# Fitting a minibinder to a pyridoxamine 5'-phosphate oxidase-related protein

Let's begin with the surface our binder covers on this bacterial pyridoxamine 5'-phosphate oxidase-related protein. It spans strands, loops and helices, with aromatic side chains lying among lysines and an acidic patch to one side.

Here is the target: MEPLTQEEIEILLKEQEDGVLGLSDREDPYCIPMGYQYIDKSIYLSFFQTGRKWSYLTKNKKVCFNVFRWDDDRSSWQSVIIDGVLEKVTYIDEIKKVIEANKIRFGLEDSYLEKKIQYYKNSMENEKALKIYKIIPSKTGGSKMKRALGTSPLWKNQK

And here is our 64-residue starting binder: MSFFDDDDPEEIQRVKQAVVAVARENGFSRAEIREVLALILDELRAAVKRGRPPSPGYYVRQFY

Modelled complex:
Amino acid sequence: MEPLTQEEIEILLKEQEDGVLGLSDREDPYCIPMGYQYIDKSIYLSFFQTGRKWSYLTKNKKVCFNVFRWDDDRSSWQSVIIDGVLEKVTYIDEIKKVIEANKIRFGLEDSYLEKKIQYYKNSMENEKALKIYKIIPSKTGGSKMKRALGTSPLWKNQK
Amino acid sequence: MSFFDDDDPEEIQRVKQAVVAVARENGFSRAEIREVLALILDELRAAVKRGRPPSPGYYVRQFY
């Protein structure tokens, strides 16, 4: 297993669109696949303040985030892990960056920006509305590894 | 009143159905669900237009 360079970390985070969010309520672990945006070296997540993740996050804001990819020829894989804390994004200028990234990803027009900006402005105090969070990183590391012999266990047919 | 438009492609209708189900499970009212669907509709239509069918899981996981 070899470390990723900083450039390789940047490429992976910019090119992928999904990762796995790891949480703990300080007793049990939990993880969820989530879509993200990578903007100015920060991971942004959008979610509702509902479900098991929310019950965990009200107890513990510490998280890890894993982004993983097989190389195109499937000879190796790359993995980045970001440790940090989740922080709600409340400044409209930062929210606008996330909306702009979504506009680019979906190939949308400027009317999308206006609608979404208005949504977040109007829903700032609505706890049931969609929220944007970012990971404040404490550690970022990456690894790459060539594919080992077989990715599945050999079937044992002795019974 | 229906959350679904008969003119929407099947891919979009599947995402809408999944989102309605999970939002109901999380105690969202009919009016709140309508707002959630309006929030994602432009993204769904753009994804289909670009040949990238949207995944229900992408939006559903925002509730988990």
């Amino acid at each position: 297993m070899e470390p990723l360079t900083q450039e390789e970390i940047e490429i992976l985070l910019k090119e992928q669109e999904d990762g796995v969010l790891g949480l703990s309520d300080r007793e049990d672990p939990y993880c969820i696949p989530m879509g993200y945006q990578y903007i100015d070296k920060s991971i942004y997540l959008s979610f509702f303040q509902t479900g098991r993740k929310w019950s965990y996050l009200t107890k513990n804001k510490k998280v890890c985030f894993n982004v993983f990819r097989w190389d195109d020829d499937r000879s190796s894989w790359q993995s980045v892990i970001i440790d940090g804390v989740l922080e709600k994004v409340t400044y409209i200028d930062e929210i606008k960056k996330v909306i702009e990234a979504n506009k680019i990803r979906f190939g949308l027009e400027d009317s999308y920006l206006e609608k979404k900006i208005q949504y977040y402005k109007n829903s700032m105090e609505n706890e049931k509305a969609l929220k944007i969070y970012k990971i404040i990183p404490s550690k970022t590391g990456g690894s790459k590894m060539k594919r080992a012999l077989g990715t599945s266990p050999l079937w044992k047919n002795q019974k | 009143m229906s959350f679904f438009d008969d003119d929407d492609p099947e891919e979009i209708q599947r995402v809408k159905q999944a989102v309605v189900a999970v939002a109901r499970e999380n105690g969202f009212s009919r009016a709140e669900i309508r707002e959630v669907l309006a929030l994602i509709l432009d993204e769904l239509r753009a994804a289909v237009k670009r040949g990238r069918p949207p995944s229900p899981g992408y939006y559903v996981r925002q509730f988990y």

Nothing here has been measured: all structures and effects on binding are a model's predictions.

The binder makes most of its contacts through its second and third helices. I'll refer to binder residues by position, so a name like F48 always belongs to the target. Each candidate modifies the running best, initially the starting design, and its substitutions carry forward only when I say so.

## Candidate 1

We try F to E at position 28, a loop residue resting on F48 and K128, and E to Y at position 32, which pairs with K128. Predicted affinity is much lower. The new glutamate takes over the salt bridge, but the tyrosine only grazes F48, so lost aromatic packing may be responsible.

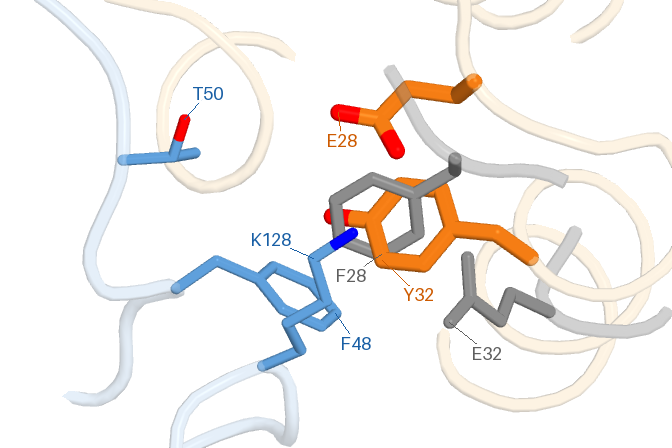
F to E at position 28 and E to Y at position 32, with old side chains gray, new ones orange, and target F48, T50 and K128 blue. The close-ups each come from a single predicted structure, whose polar contacts are dashed; the text goes by what most predictions agree on, which may be fewer bonds.

## Candidate 2

Next come D to R at position 7, outside the interface, and R to N at position 61, against I32 and P33. Predicted affinity is essentially unchanged. Asparagine keeps I32 and hydrogen-bonds to the P33 backbone, perhaps an even trade.

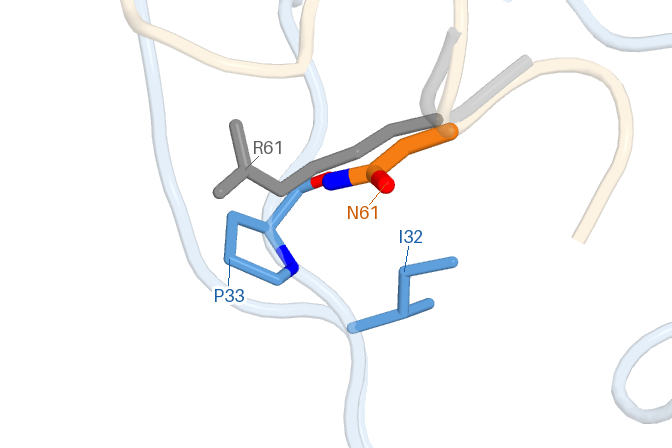
R to N at position 61, beside I32 and P33.

## Candidate 3

Consider A to V at position 46, touching F106 and L108, with F to V at position 63, lying on F48. The pair gives far lower predicted affinity. Position 46 loses F106, while the smaller side chain at 63 still reaches F48 but probably covers it less well.

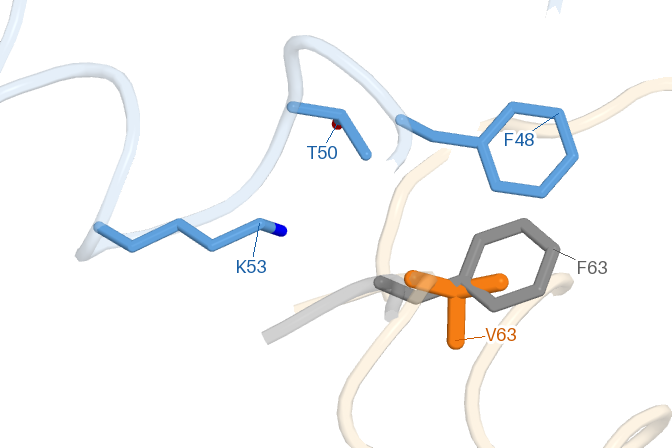
F to V at position 63, with F48, T50 and K53.

## Candidate 4

Now take N to Q at position 26, against T50, and Q to I at position 62, against F47 and F48. Predicted affinity comes out lower. Both keep their partners, and although position 28 slips off K128, the contacts offer no clear explanation.

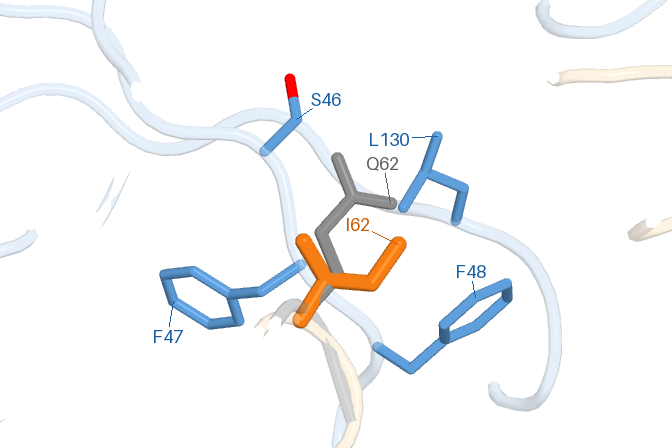
Q to I at position 62, near F47 and F48.

## Candidate 5

R to N at position 61 returns, at the I32 and P33 contact, alongside Y to E at position 64, whose backbone bonds to R52 and K53. Predicted affinity is higher, and both substitutions enter the running best.

Asparagine again bonds to P33, and the binder's backbone adds bonds to Y30 and G51. Candidate 2 has those too, so I suspect the glutamate matters, possibly by replacing a bulky ring near positive charges.

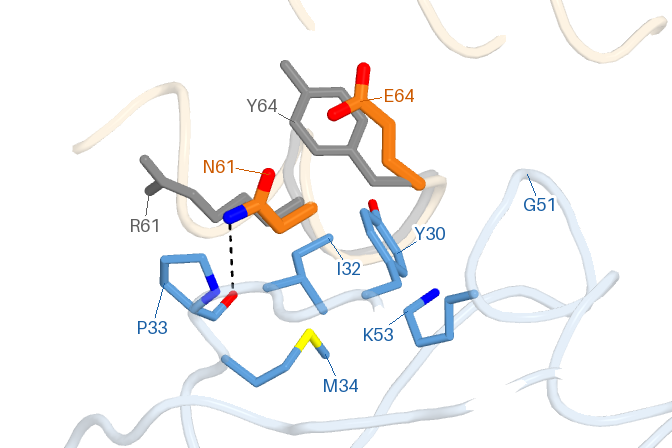
Y to E at position 64 and R to N at position 61, with Y30, P33 and K53.

## Candidate 6

We combine N to Y at position 26, beside T50, with F to V at position 63, on F48. Here predicted affinity is lower. Tyrosine reaches G51, but the backbone bonds to G51 and Y30 disappear, suggesting that phenylalanine helps seat the binder's tail.

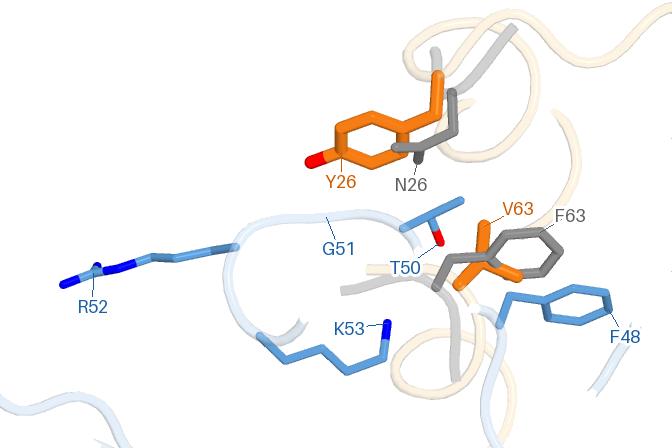
F to V at position 63 and N to Y at position 26, around F48, T50 and G51.

## Candidate 7

We make F to W at position 28 and F to N at position 63, both F48 contacts. We add Y to W at position 58, on G35, and E to Q at position 64, held by Y30, R52 and K53. Predicted affinity is sharply lower. The binder shifts and its last two residues largely let go, plausibly because asparagine cannot replace the ring against F48.

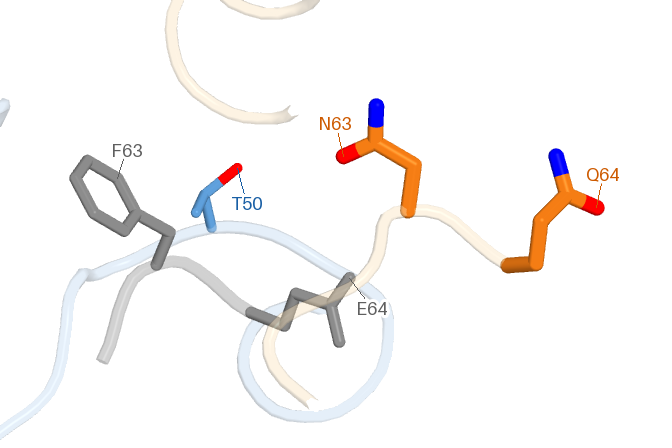
E to Q at position 64 and F to N at position 63 near T50, with the old binder laid onto the new pose.

## Candidate 8

The second helix gets A to L at position 47, previously without a steady partner, and R to Q at position 50, contacting R105 and F106. The third gets Y to R at position 58, on G35, and Q to M at position 62, on F47 and F48. Together they give higher predicted affinity, making this the running best.

Leucine meets F106, glutamine keeps a bond to its backbone, arginine pairs with D18, and methionine reaches L130. Hydrophobic packing and charge pairing may both help; we cannot separate them.

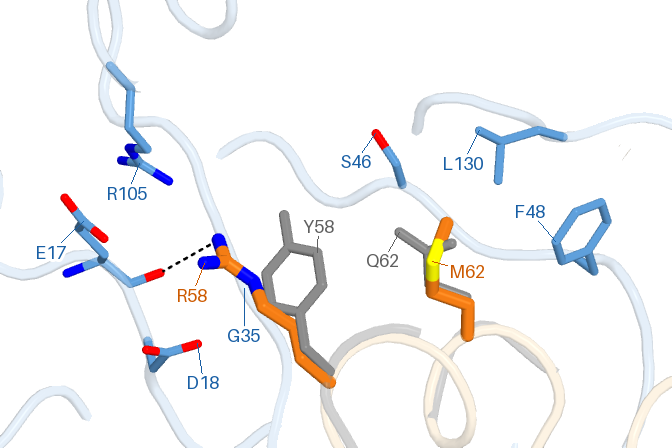
Q to M at position 62 and Y to R at position 58, with D18, F48 and L130.

## Candidate 9

Here we have R to E at position 52, paired with E17, and E to T at position 64, bonded to Y30, R52 and K53. Predicted affinity holds about steady. The E17 salt bridge goes, while threonine keeps the backbone bonds, so neither original charge seems essential.

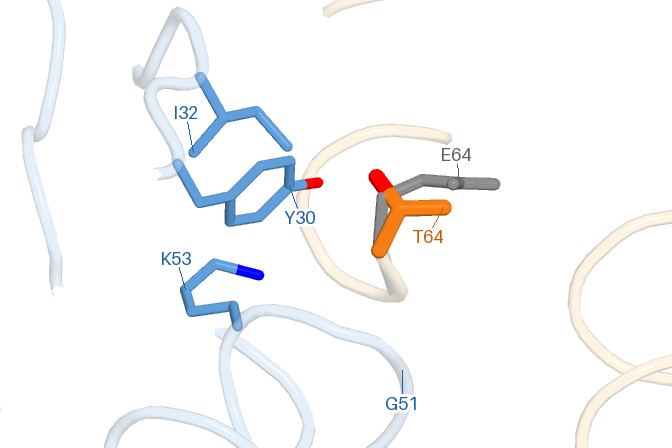
E to T at position 64, near Y30 and K53.

## Candidate 10

E to Q at position 32 and E to Q at position 43 alter the partners of K128 and K116. With them come R to Y at position 58, paired with D18, and F to L at position 63, on F48. The result is lower predicted affinity. Tyrosine hydrogen-bonds to D18 and leucine retains F48, but the salt bridges at these positions vanish, a likely cost.

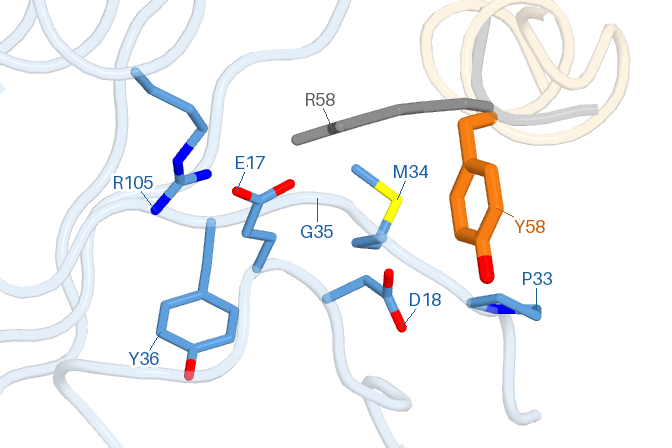
R to Y at position 58, with E17, D18 and R105.

## Candidate 11

Take L to D at position 39, nestled among K116, Y119 and L130, and N to W at position 61, contacting I32 and P33. Predicted affinity ends up lower. Aspartate pairs with K116 but abandons Y119 and L130, and tryptophan loses the P33 hydrogen bond. The new salt bridge apparently cannot compensate.

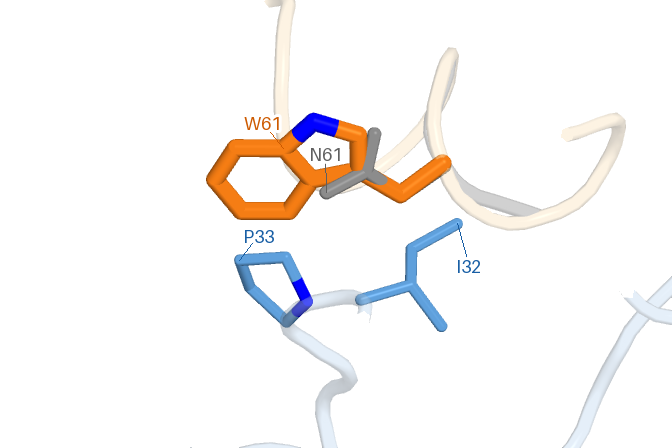
N to W at position 61, beside I32 and P33.

## Candidate 12

We try N to S at position 26, on T50; D to W at position 42 and E to W at position 43, paired with K115 and K116; and E to W at position 64, bonded to Y30, R52 and K53. This candidate's predicted affinity is lower. Positions 26 and 64 keep their contacts. Both helix tryptophans lean on Y112, probably a poor exchange for the salt bridges.

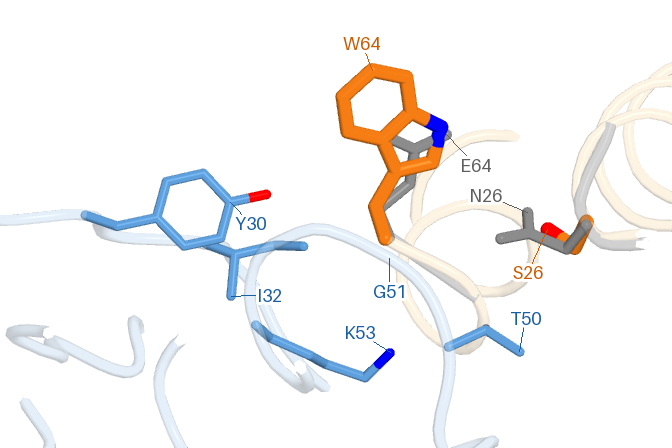
E to W at position 64 and N to S at position 26, with Y30, T50 and K53.

## Candidate 13

Now come E to A at position 35, on Y119; A to R at position 46, on F106 and L108; M to L at position 62, on F48 and L130; and E to F at position 64, bonded to Y30, R52 and K53. We get lower predicted affinity. Arginine adds bonds to the F106 and G107 backbone and the tail holds, but positions 35 and 62 release Y119 and L130, which may outweigh that gain.

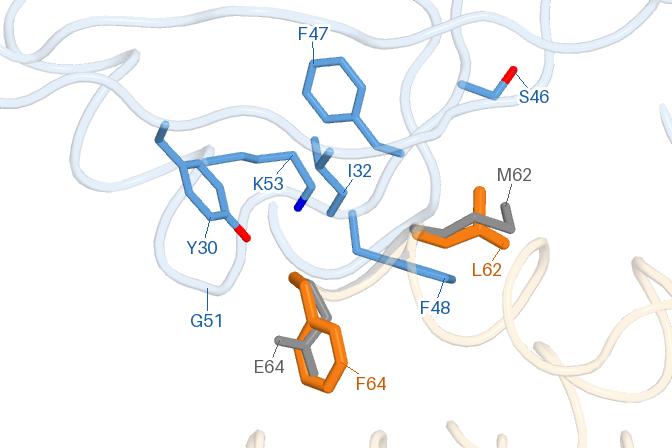
M to L at position 62 and E to F at position 64, with Y30, F47 and F48.

## Candidate 14

We pair D to E at position 42, touching L108 and K115, with R to Q at position 52, the E17 partner. Predicted affinity hardly moves. Glutamate trades L108 for Y112 and keeps the K115 bridge, while the lost E17 bridge again looks dispensable.

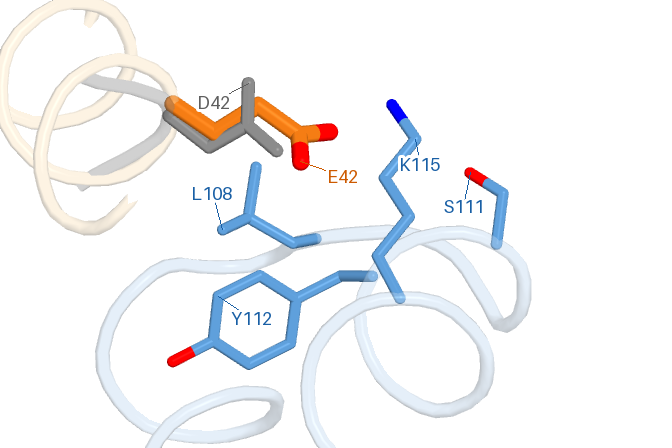
D to E at position 42, among L108, Y112 and K115.

## Candidate 15

Consider A to L at position 46, against F106 and L108, and F to L at position 63, against F48. With both, predicted affinity is lower. Position 46 gains G107, but position 42 loses L108 and position 63 its G51 bond. Crowding or a looser tail could explain it.

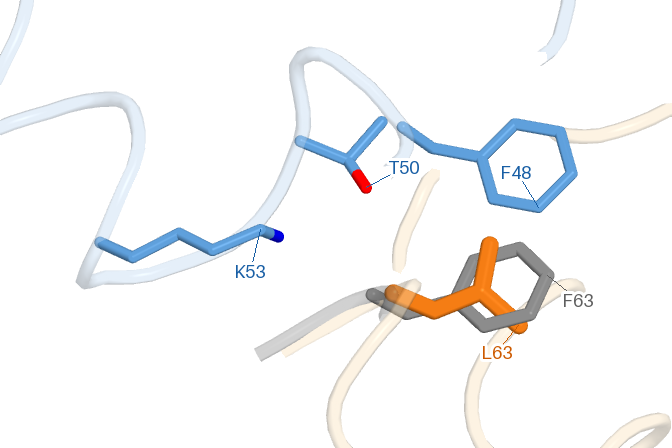
F to L at position 63, with F48, T50 and K53.

## Candidate 16

G to L at position 27, F to N at position 28 and E to S at position 32 all change K128 contacts. E to L at position 64 changes the residue bonded to Y30, R52 and K53. Predicted affinity is lower for this set. The first three largely disengage from K128 and F48, probably the main cost, and the terminal leucine keeps only K53.

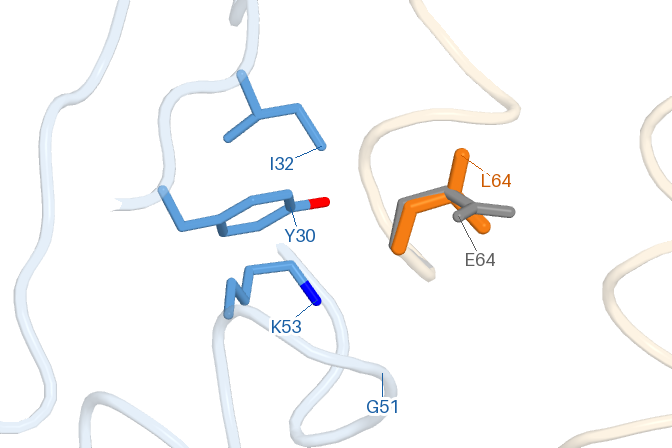
E to L at position 64, near Y30 and K53.

## Candidate 17

Next are R to K at position 52, paired with E17, and E to I at position 64, held by Y30, R52 and K53. Predicted affinity stays about level. Lysine finds no lasting partner, and isoleucine keeps a K53 bond while settling against I32, perhaps offsetting its lost bonds.

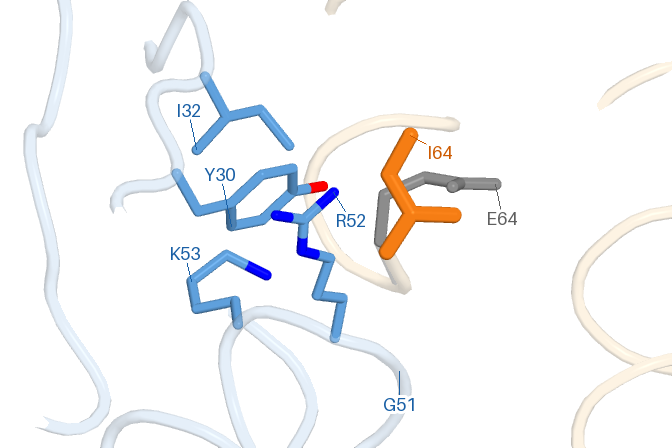
E to I at position 64, beside I32 and K53.

## Candidate 18

We make E to K at position 43, paired with K116; A to V at position 46 and Q to E at position 50, both contacting F106; and R to Y at position 52, paired with E17. Predicted affinity is much lower. The binder cannot be placed reliably, so repulsion between the new lysine and K116 is only a guess.

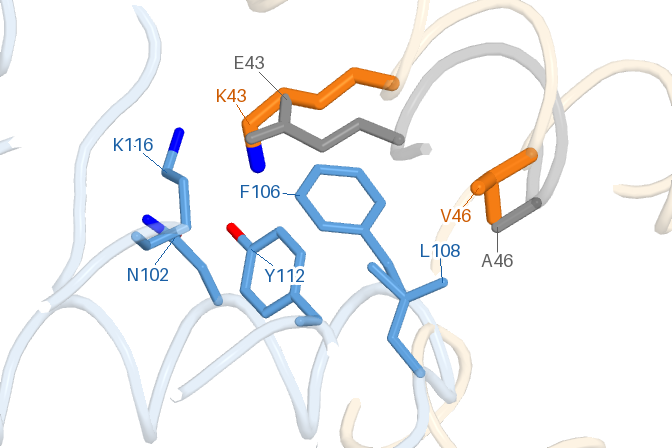
E to K at position 43 and A to V at position 46, laid onto the earlier design's pose near F106, Y112 and K116.

## What this target wants

The best design overall is candidate 8, which inherits the substitutions of candidate 5: MSFFDDDDPEEIQRVKQAVVAVARENGFSRAEIREVLALILDELRALVKQGRPPSPGRYVNMFE

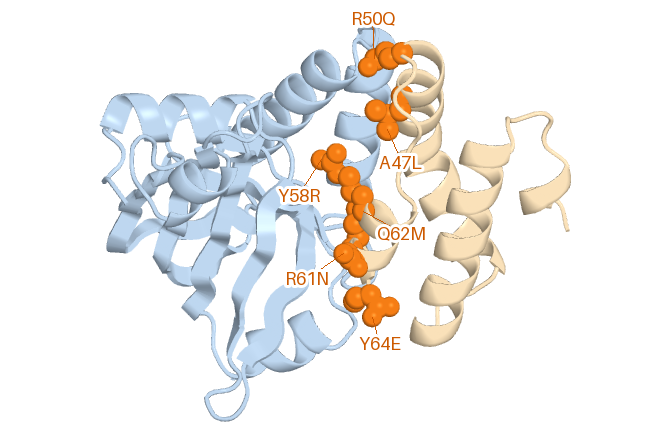
The final complex, with the target pale blue, the binder pale orange, and side chains that differ from the start as orange spheres.

The predictions favor hydrophobic cover for F48: phenylalanines at positions 28 and 63, with methionine at 62 and the unvaried valine at 36. Along the second helix, they favor leucine at 39 against Y119 and L130, and a small alanine at 46 with leucine at 47 against F106.

Around that core, they favor acidic side chains at 32, 42 and 43, facing K128, K115 and K116. The best design also has arginine at 58 for D18, and glutamine at 50 and asparagine at 61 for the target's backbone. Position 64 works mainly through its own backbone and accepts glutamate, threonine or isoleucine, while position 52 appears tolerant.

The predictions argue against replacing either phenylalanine, enlarging position 46, putting a charge at 39 or removing the acids that face lysines. Because substitutions always arrive in groups, each of these preferences remains an inference.